The starting design is an 80-residue minibinder that lays a strand alongside a sheet of its target, a Streptomyces protein of the 4'-phosphopantetheinyl transferase family, and rests a helix against the neighbouring hydrophobic surface.

Target sequence: MAGRGWFRFGSGCLWVLLPQGLTVVQSCGSCDRPHGRPRLAEAPGTGVSLAHTRGWVAAAAADGPVGVDVEAVGAGDVDWRTAQAVCTEEELAALRADTHPRRAFLRQWVRKESLVKVGVGTLDEPARLDVPVYGQEPPRWHGWRLLDWGGAEAVGCVAAREEMRLRLLG

Starting design: MEIKITVDKNGNYSIEVPESAKEIKDYFDELKKLDAKLPNIEAEKDGFLSAFDVKGKDEEKALELALKLAISILFEKKKQ

The two are predicted to dock like this:
């Protein structure tokens, strides 16, 4: 009870207190409103990131910028109009060849979203975040490592600087 | 002593922590009370990711715990 802050899911305001005297706050770099990328007030060089989708939650922390995203695969087919707006021609060709195009699309999507969360772009023009096709080596984008995780039911990615050492739980 | 996490094929987990990191165990115990499952994630040696399948139960609390867990593990390793 003591040392716990409040947490508002999806509201754009995040206050979490940890017993170590650390405070997670959320602010936008372009405005004074309490939204934007989460950060540790007492340790600004420490990167934190969080993501959620229906049924899944994820958080990452690192000694440097880090971004995480997760998407539930669910049922149904890929929305090809969305894929055409999000993907490069190379990515689209890979999706058309994949036995599970919806999961393949979400693999590309979570990679792009993870990069947005490290602060290197937006999803206004997602094809500009031209990440390598999932499964191709090396899993990098302009000095960022893309660490894919998940499986049949959910897919995720962690983005961090390529010199960063990251370790999955489990 | 290091933090050790064991995950079975169903996403059930157990954890061993040094006494100095008891809060990490407490966060895991709270997640167990929420019936949160650690997904079958292939291990990658370069990152700290705290990801849970919660099947829609108390997602706000689970995300808070996942965030606390990732930060606490990172800072505990810095002490060592």
């Amino acid at each position: 009870m003591a040392g716990r802050g409040w947490f508002r899911f999806g509201s754009g305001c995040l206050w979490v207190l940890l017993p170590q005297g650390l405070t997670v706050v959320q602010s936008c770099g372009s405005c004074d409103r309490p939204h934007g990328r989460p950060r540790l007030a007492e340790a600004p060089g420490t990167g934190v990131s969080l993501a959620h989708t229906r049924g899944w939650v994820a958080a990452a922390a690192a000694d440097g910028p880090v971004g995480v995203d997760v998407e539930a695969v669910g049922a149904g087919d890929v929305d090809w109009r969305t894929a055409q707006a999000v993907c490069t021609e190379e990515e689209l060709a890979a999706l058309r060849a994949d036995t599970h195009p919806r999961r393949a699309f979400l693999r590309q999507w979570v990679r792009k979203e993870s990069l947005v969360k490290v602060g290197v772009g937006t999803l206004d023009e997602p094809a500009r975040l031209d990440v390598p096709v999932y499964g191709q080596e090396p899993p990098r984008w302009h000095g960022w490592r893309l660490l894919d995780w998940g499986g049949a039911e959910a897919v995720g990615c962690v983005a961090a600087r390529e010199e960063m050492r990251l370790r999955l739980l489990g | 002593m290091e933090i050790k996490i064991t995950v079975d094929k169903n996403g059930n987990y157990s954890i061993e922590v040094p006494e100095s990191a008891k809060e990490i165990k407490d966060y895991f115990d709270e997640l167990k009370k929420l019936d949160a499952k650690l997904p079958n994630i292939e291990a990658e040696k370069d990152g700290f990711l705290s990801a849970f399948d919660v099947k829609g139960k108390d997602e706000e609390k689970a995300l808070e715990l996942a965030l606390k867990l990732a930060i606490s593990i990172l800072f505990e390793k810095k002490k060592q």

The binder's strand, around Ser50 to Lys55, makes backbone hydrogen bonds to the target's Gly55, Val57 and Ala59. Its second helix supplies Leu63, Leu67, Ile71 and Phe75, which cover target residues including Phe7, Leu18, Val24 and Leu40. All structures and binding effects here come from computation, and none is a measurement. Each round is compared with the baseline, the best design so far.

What does L74V do, late in the binder's second helix?

Prediction: The modelled interface is essentially unchanged, and the baseline stays. Valine reaches the target's Ala61 and Ala62 just as leucine does, so the shorter side chain seems sufficient for this patch.

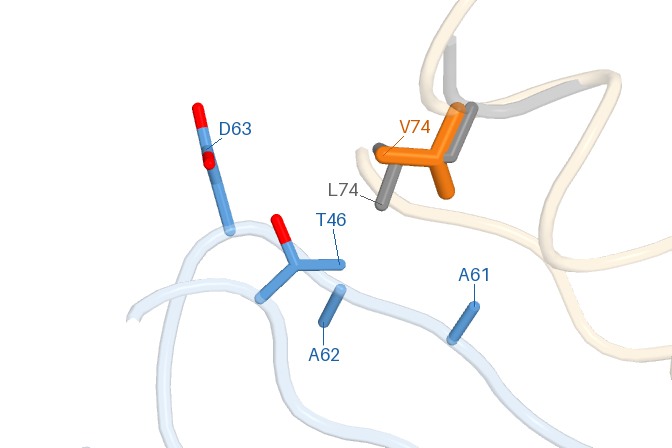
L74V near target Thr46, Ala61, Ala62 and Asp63, with the old side chain gray, the new one orange and target residues blue. The close-ups each come from a single predicted structure, whose polar contacts are dashed; a bond that most other predictions lack is treated as absent in the text.

How does the binder respond to G47L in a loop and L67Y in the second helix?

Prediction: It is a poorer predicted binder, and both replacements are dropped. Leu47 finds the target's Ala62, Val66, Val158 and Leu166, while Tyr67 keeps leucine's partners and adds Val48 and Leu50. The extra contact does not explain the decline, though lost glycine flexibility or a crowded ring might.

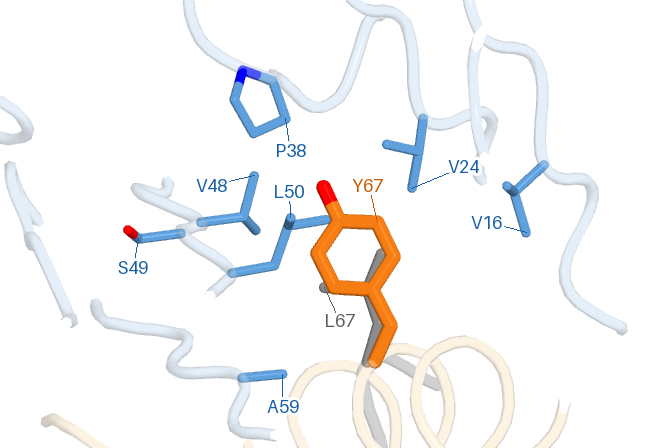
L67Y among target Val24, Val48, Leu50 and Ala59.

What follows from G56S, in the loop before that helix, with S72K on the helix itself?

Prediction: The pair is predicted to destabilize the complex and is set aside. Gly56 grazes the target's Gly55, whereas serine has no lasting partner. Lys72 gives up Ser72's hydrogen bond to the target's Gln20. Either replacement could be responsible.

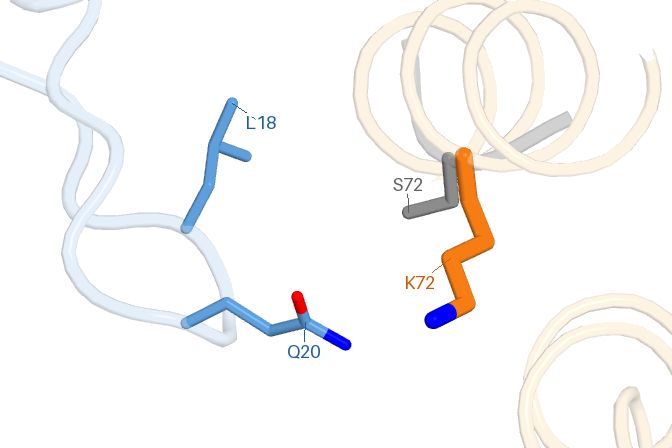
S72K beside target Leu18 and Gln20.

Suppose we make F48K in the pairing strand and E59I early in the second helix?

Prediction: The modelled interface deteriorates sharply, so neither is kept. Phe48 makes only glancing contact; lysine gains a backbone bond to the target's Ala61 but brings positive charge near Arg167. Ile59 meets the target's His52 and Val57 but loses glutamate's hydrogen bond to Gly55. The binder's Lys55 also loses its bonds to target Gly55 and Glu153, suggesting that this end of the strand comes loose.

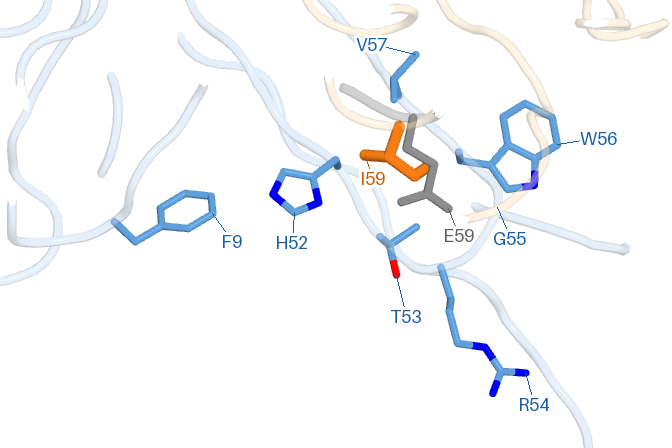
E59I near target His52, Gly55 and Val57.

What about L69P, in the middle of the second helix?

Prediction: This is a far poorer predicted binder, with no reliable placement on the target, and it is discarded. Leu69 has no stable target contact to lose. Proline cannot donate a backbone hydrogen bond, so it probably distorts the helix carrying the hydrophobic face.

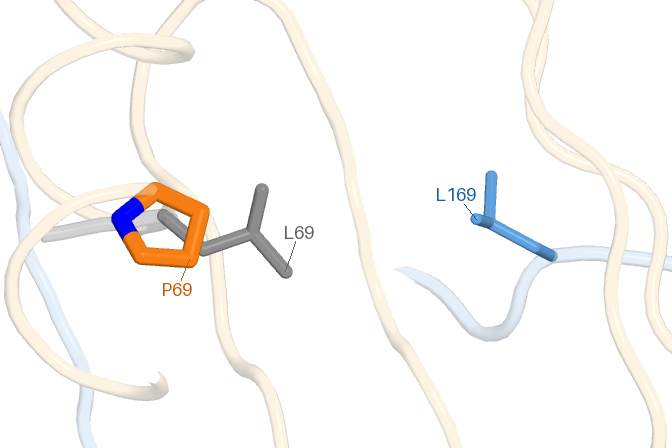
L69P, shown with target Leu169.

How do E44F in a loop and F75Q near the helix's end fare together?

Prediction: They are predicted to destabilize the complex severely, leaving its arrangement uncertain, and the baseline stands. Glu44 only brushes the target's Leu166 and Arg167, but Phe75 covers Leu22 and Leu40. A polar glutamine there is a plausible culprit, although the two replacements are not separated.

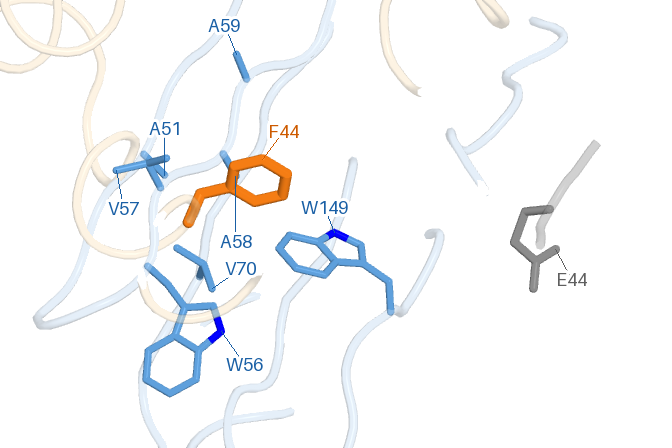
E44F, with the variant laid onto the earlier design's pose, near target Trp56, Val57 and Trp149.

What happens with E30Q in the first helix and L63E in the second?

Prediction: The modelled interface holds about level, and the baseline is retained. Position 30 stays clear of the target. Glu63 loses the target's Phe7 and Phe9, keeps Leu50, His52 and Val57, and hydrogen-bonds to His52. That bond may offset the cost of a charge in hydrophobic surroundings.

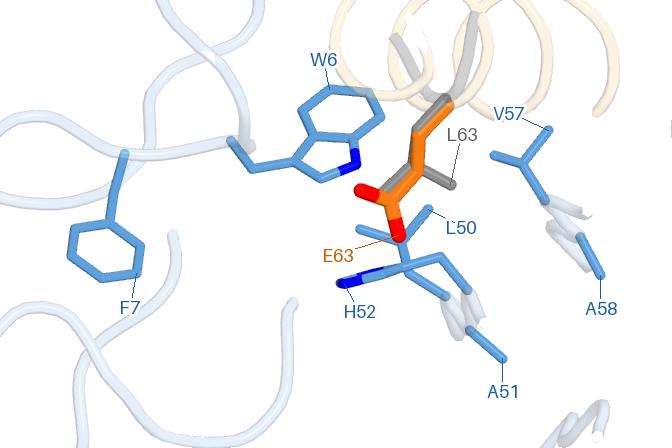
L63E among target Phe7, Leu50, His52 and Val57.

Where does N40Y, in the binder's third strand, take us?

Prediction: The modelled interface improves, and this becomes the baseline. Asn40 has no regular partner, while Tyr40 lies against the target's Leu169 and forms a backbone hydrogen bond with it. Tyrosine favors strand geometry more than asparagine does, which may help this strand pair with the target's C-terminal segment.

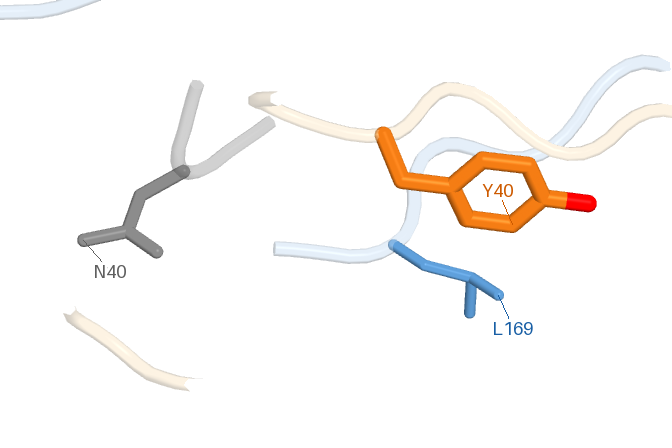
N40Y beside target Leu169, with the old binder laid onto the new pose.

What does A43P do, further along that strand?

Prediction: The result is a poorer predicted binder, and it is not adopted. Ala43 lightly contacts the target's Arg165, Leu166 and Arg167, and proline loses even that. Its rigid backbone may fit badly with the strand as it currently sits.

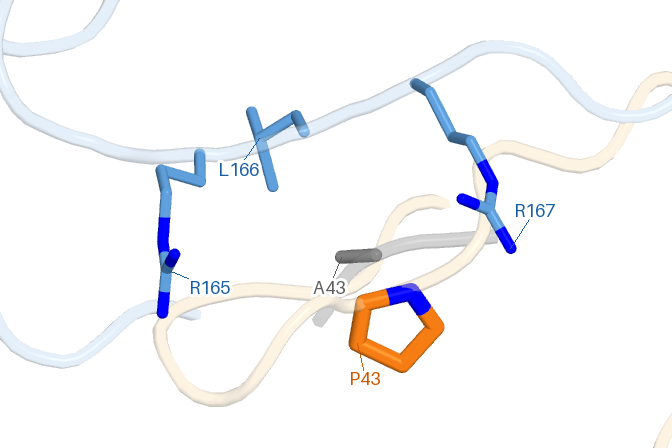
A43P near target Arg165, Leu166 and Arg167.

How about D53Y in the pairing strand, with G56N in the loop beyond?

Prediction: Together they are predicted to stabilize the complex, and both enter the baseline. Asp53 touches the target's Trp56 and sits near the like-charged Glu153. Tyrosine removes that charge, settles among Ala58, Val68, Val70, Trp149 and Val158, and hydrogen-bonds to the backbones of Asp69 and Cys157. Asn56 makes a backbone bond to the target's Gly55, which glycine only grazed. Filling the hydrophobic pocket is an attractive explanation, but either replacement may contribute.

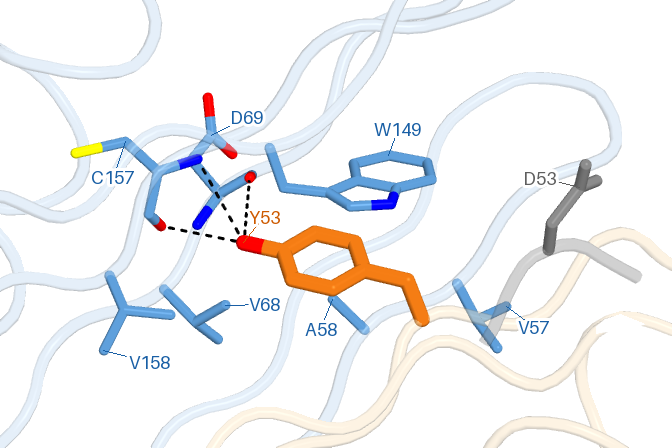
D53Y among target Ala58, Asp69, Trp149 and Cys157, with the old binder laid onto the new pose.

What comes of E60K, near the start of the second helix?

Prediction: The modelled interface deteriorates greatly, and glutamate stays. Lysine still meets the target's Phe7 and Phe9, even adding a hydrogen bond to the Phe7 backbone, so local contacts do not explain it. Positive charge may be unwelcome in a target segment bearing Arg4 and Arg8. Farther away, the binder's Tyr40 loses hold of target Leu169.

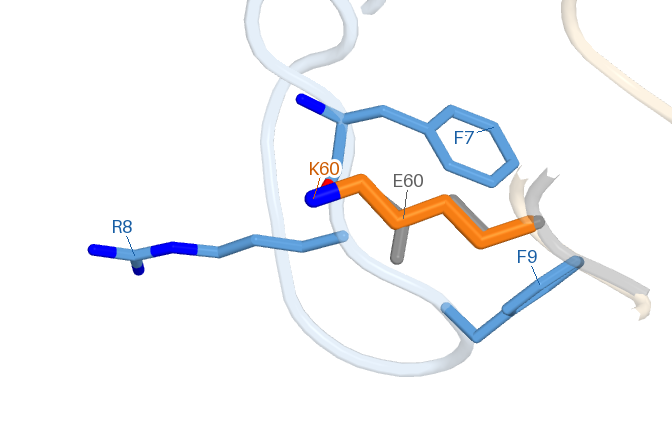
E60K beside target Phe7, Arg8 and Phe9.

What if the third strand takes P39V and A43P together?

Prediction: This is a better predicted binder, and both replacements are carried forward. Val39 keeps proline's contact with the target's Trp149 and adds Leu168. Pro43 now rests against the target's Met164, where alanine merely skimmed Arg165 and Leu166. Valine suits a strand and may let this one settle differently. Since A43P was unfavorable on an earlier baseline, its effect may depend on context, or valine may outweigh it.

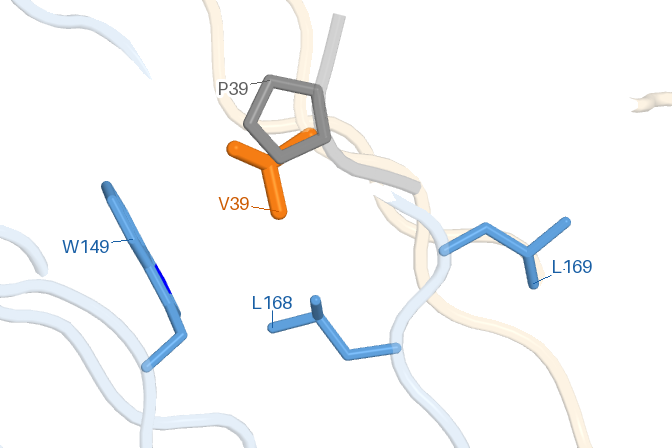
P39V near target Trp149, Leu168 and Leu169.

How does Y40F in that strand play out with E60Q in the second helix?

Prediction: The combination is predicted to destabilize the complex and is dropped. Phe40 preserves the backbone bond to the target's Leu169 and lies against its side chain. Gln60 loses glutamate's contact with target Phe7 and Phe9. With the lysine result, this points toward position 60, though Y40F is not tested alone.

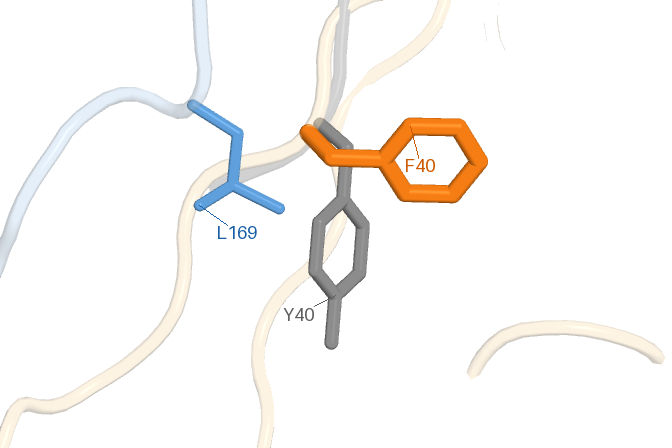
Y40F beside target Leu169.

What does Y53M do in the target's pocket?

Prediction: It is a comparable predicted binder, and tyrosine remains. Methionine touches the target's Trp149, Gly156 and Cys157 but lacks tyrosine's hydrogen bonds to Asp69 and Cys157. Those bonds therefore appear dispensable when a nonpolar side chain occupies the site.

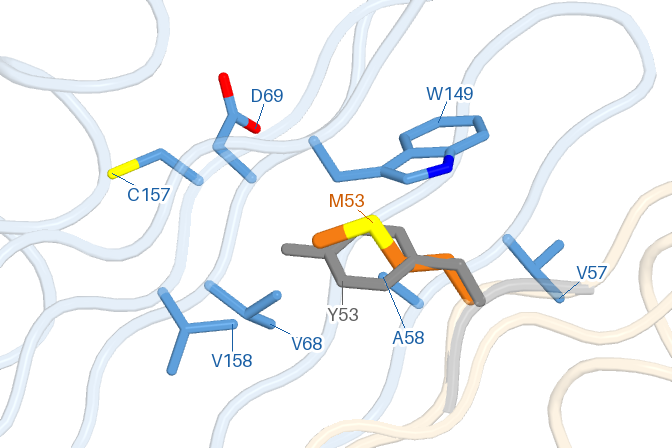
Y53M among target Ala58, Asp69, Trp149 and Cys157.

What about Y13V in the binder's second strand, combined with Y53I?

Prediction: The modelled interface neither improves nor deteriorates appreciably, so the baseline stays. Val13 reaches the target's Leu169, where Tyr13 has no steady partner. Ile53 keeps target Trp56 and Trp149 but loses tyrosine's other contacts. Position 53 again seems tolerant, although Val13 could be compensating.

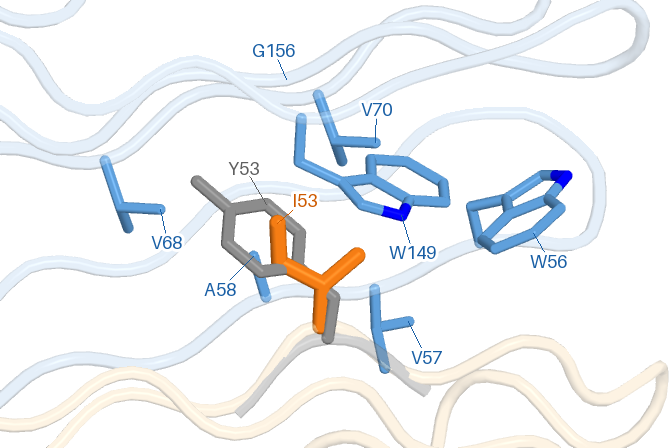
Y53I near target Trp56, Val70 and Trp149.

The best design overall carries P39V, N40Y, A43P, D53Y and G56N. It is a far better predicted binder than the start, with a confidently modelled interface.

Final design: MEIKITVDKNGNYSIEVPESAKEIKDYFDELKKLDAKLVYIEPEKDGFLSAFYVKNKDEEKALELALKLAISILFEKKKQ

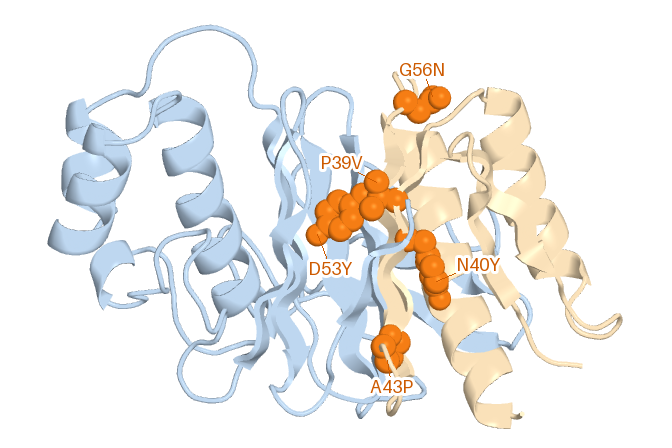
The whole final complex, with the target pale blue, the binder pale orange and side chains that differ from the start as orange spheres.

The predictions favor a binder that pairs with this target along two strand edges. Binder Tyr40, Glu42 and Glu44 bond to the backbone of target Leu169, Arg167 and Arg165, with the glutamates also forming salt bridges to those arginines. Binder residues 48 to 56 follow the target from Asp63 to Gly55, in a register shifted from the start. Strand-forming hydrophobic residues suit binder positions 39 to 41, near target Trp149, Leu168 and Leu169. Position 53 accepts tyrosine, methionine or isoleucine against Trp149, each in a design predicted to bind better than those with aspartate.

On the helix, the predictions favor keeping Leu67, Ile71 and Phe75 over the target's hydrophobic surface, with glutamates at 59 and 60, while positions 63 and 74 allow some latitude. Binder Lys55 and Lys78 complement target Glu153 and Asp63. The predictions argue against proline within this helix and lysine at 60 and, less certainly because they come in paired replacements, against lysine at 48, tyrosine at 67 and glutamine at 75.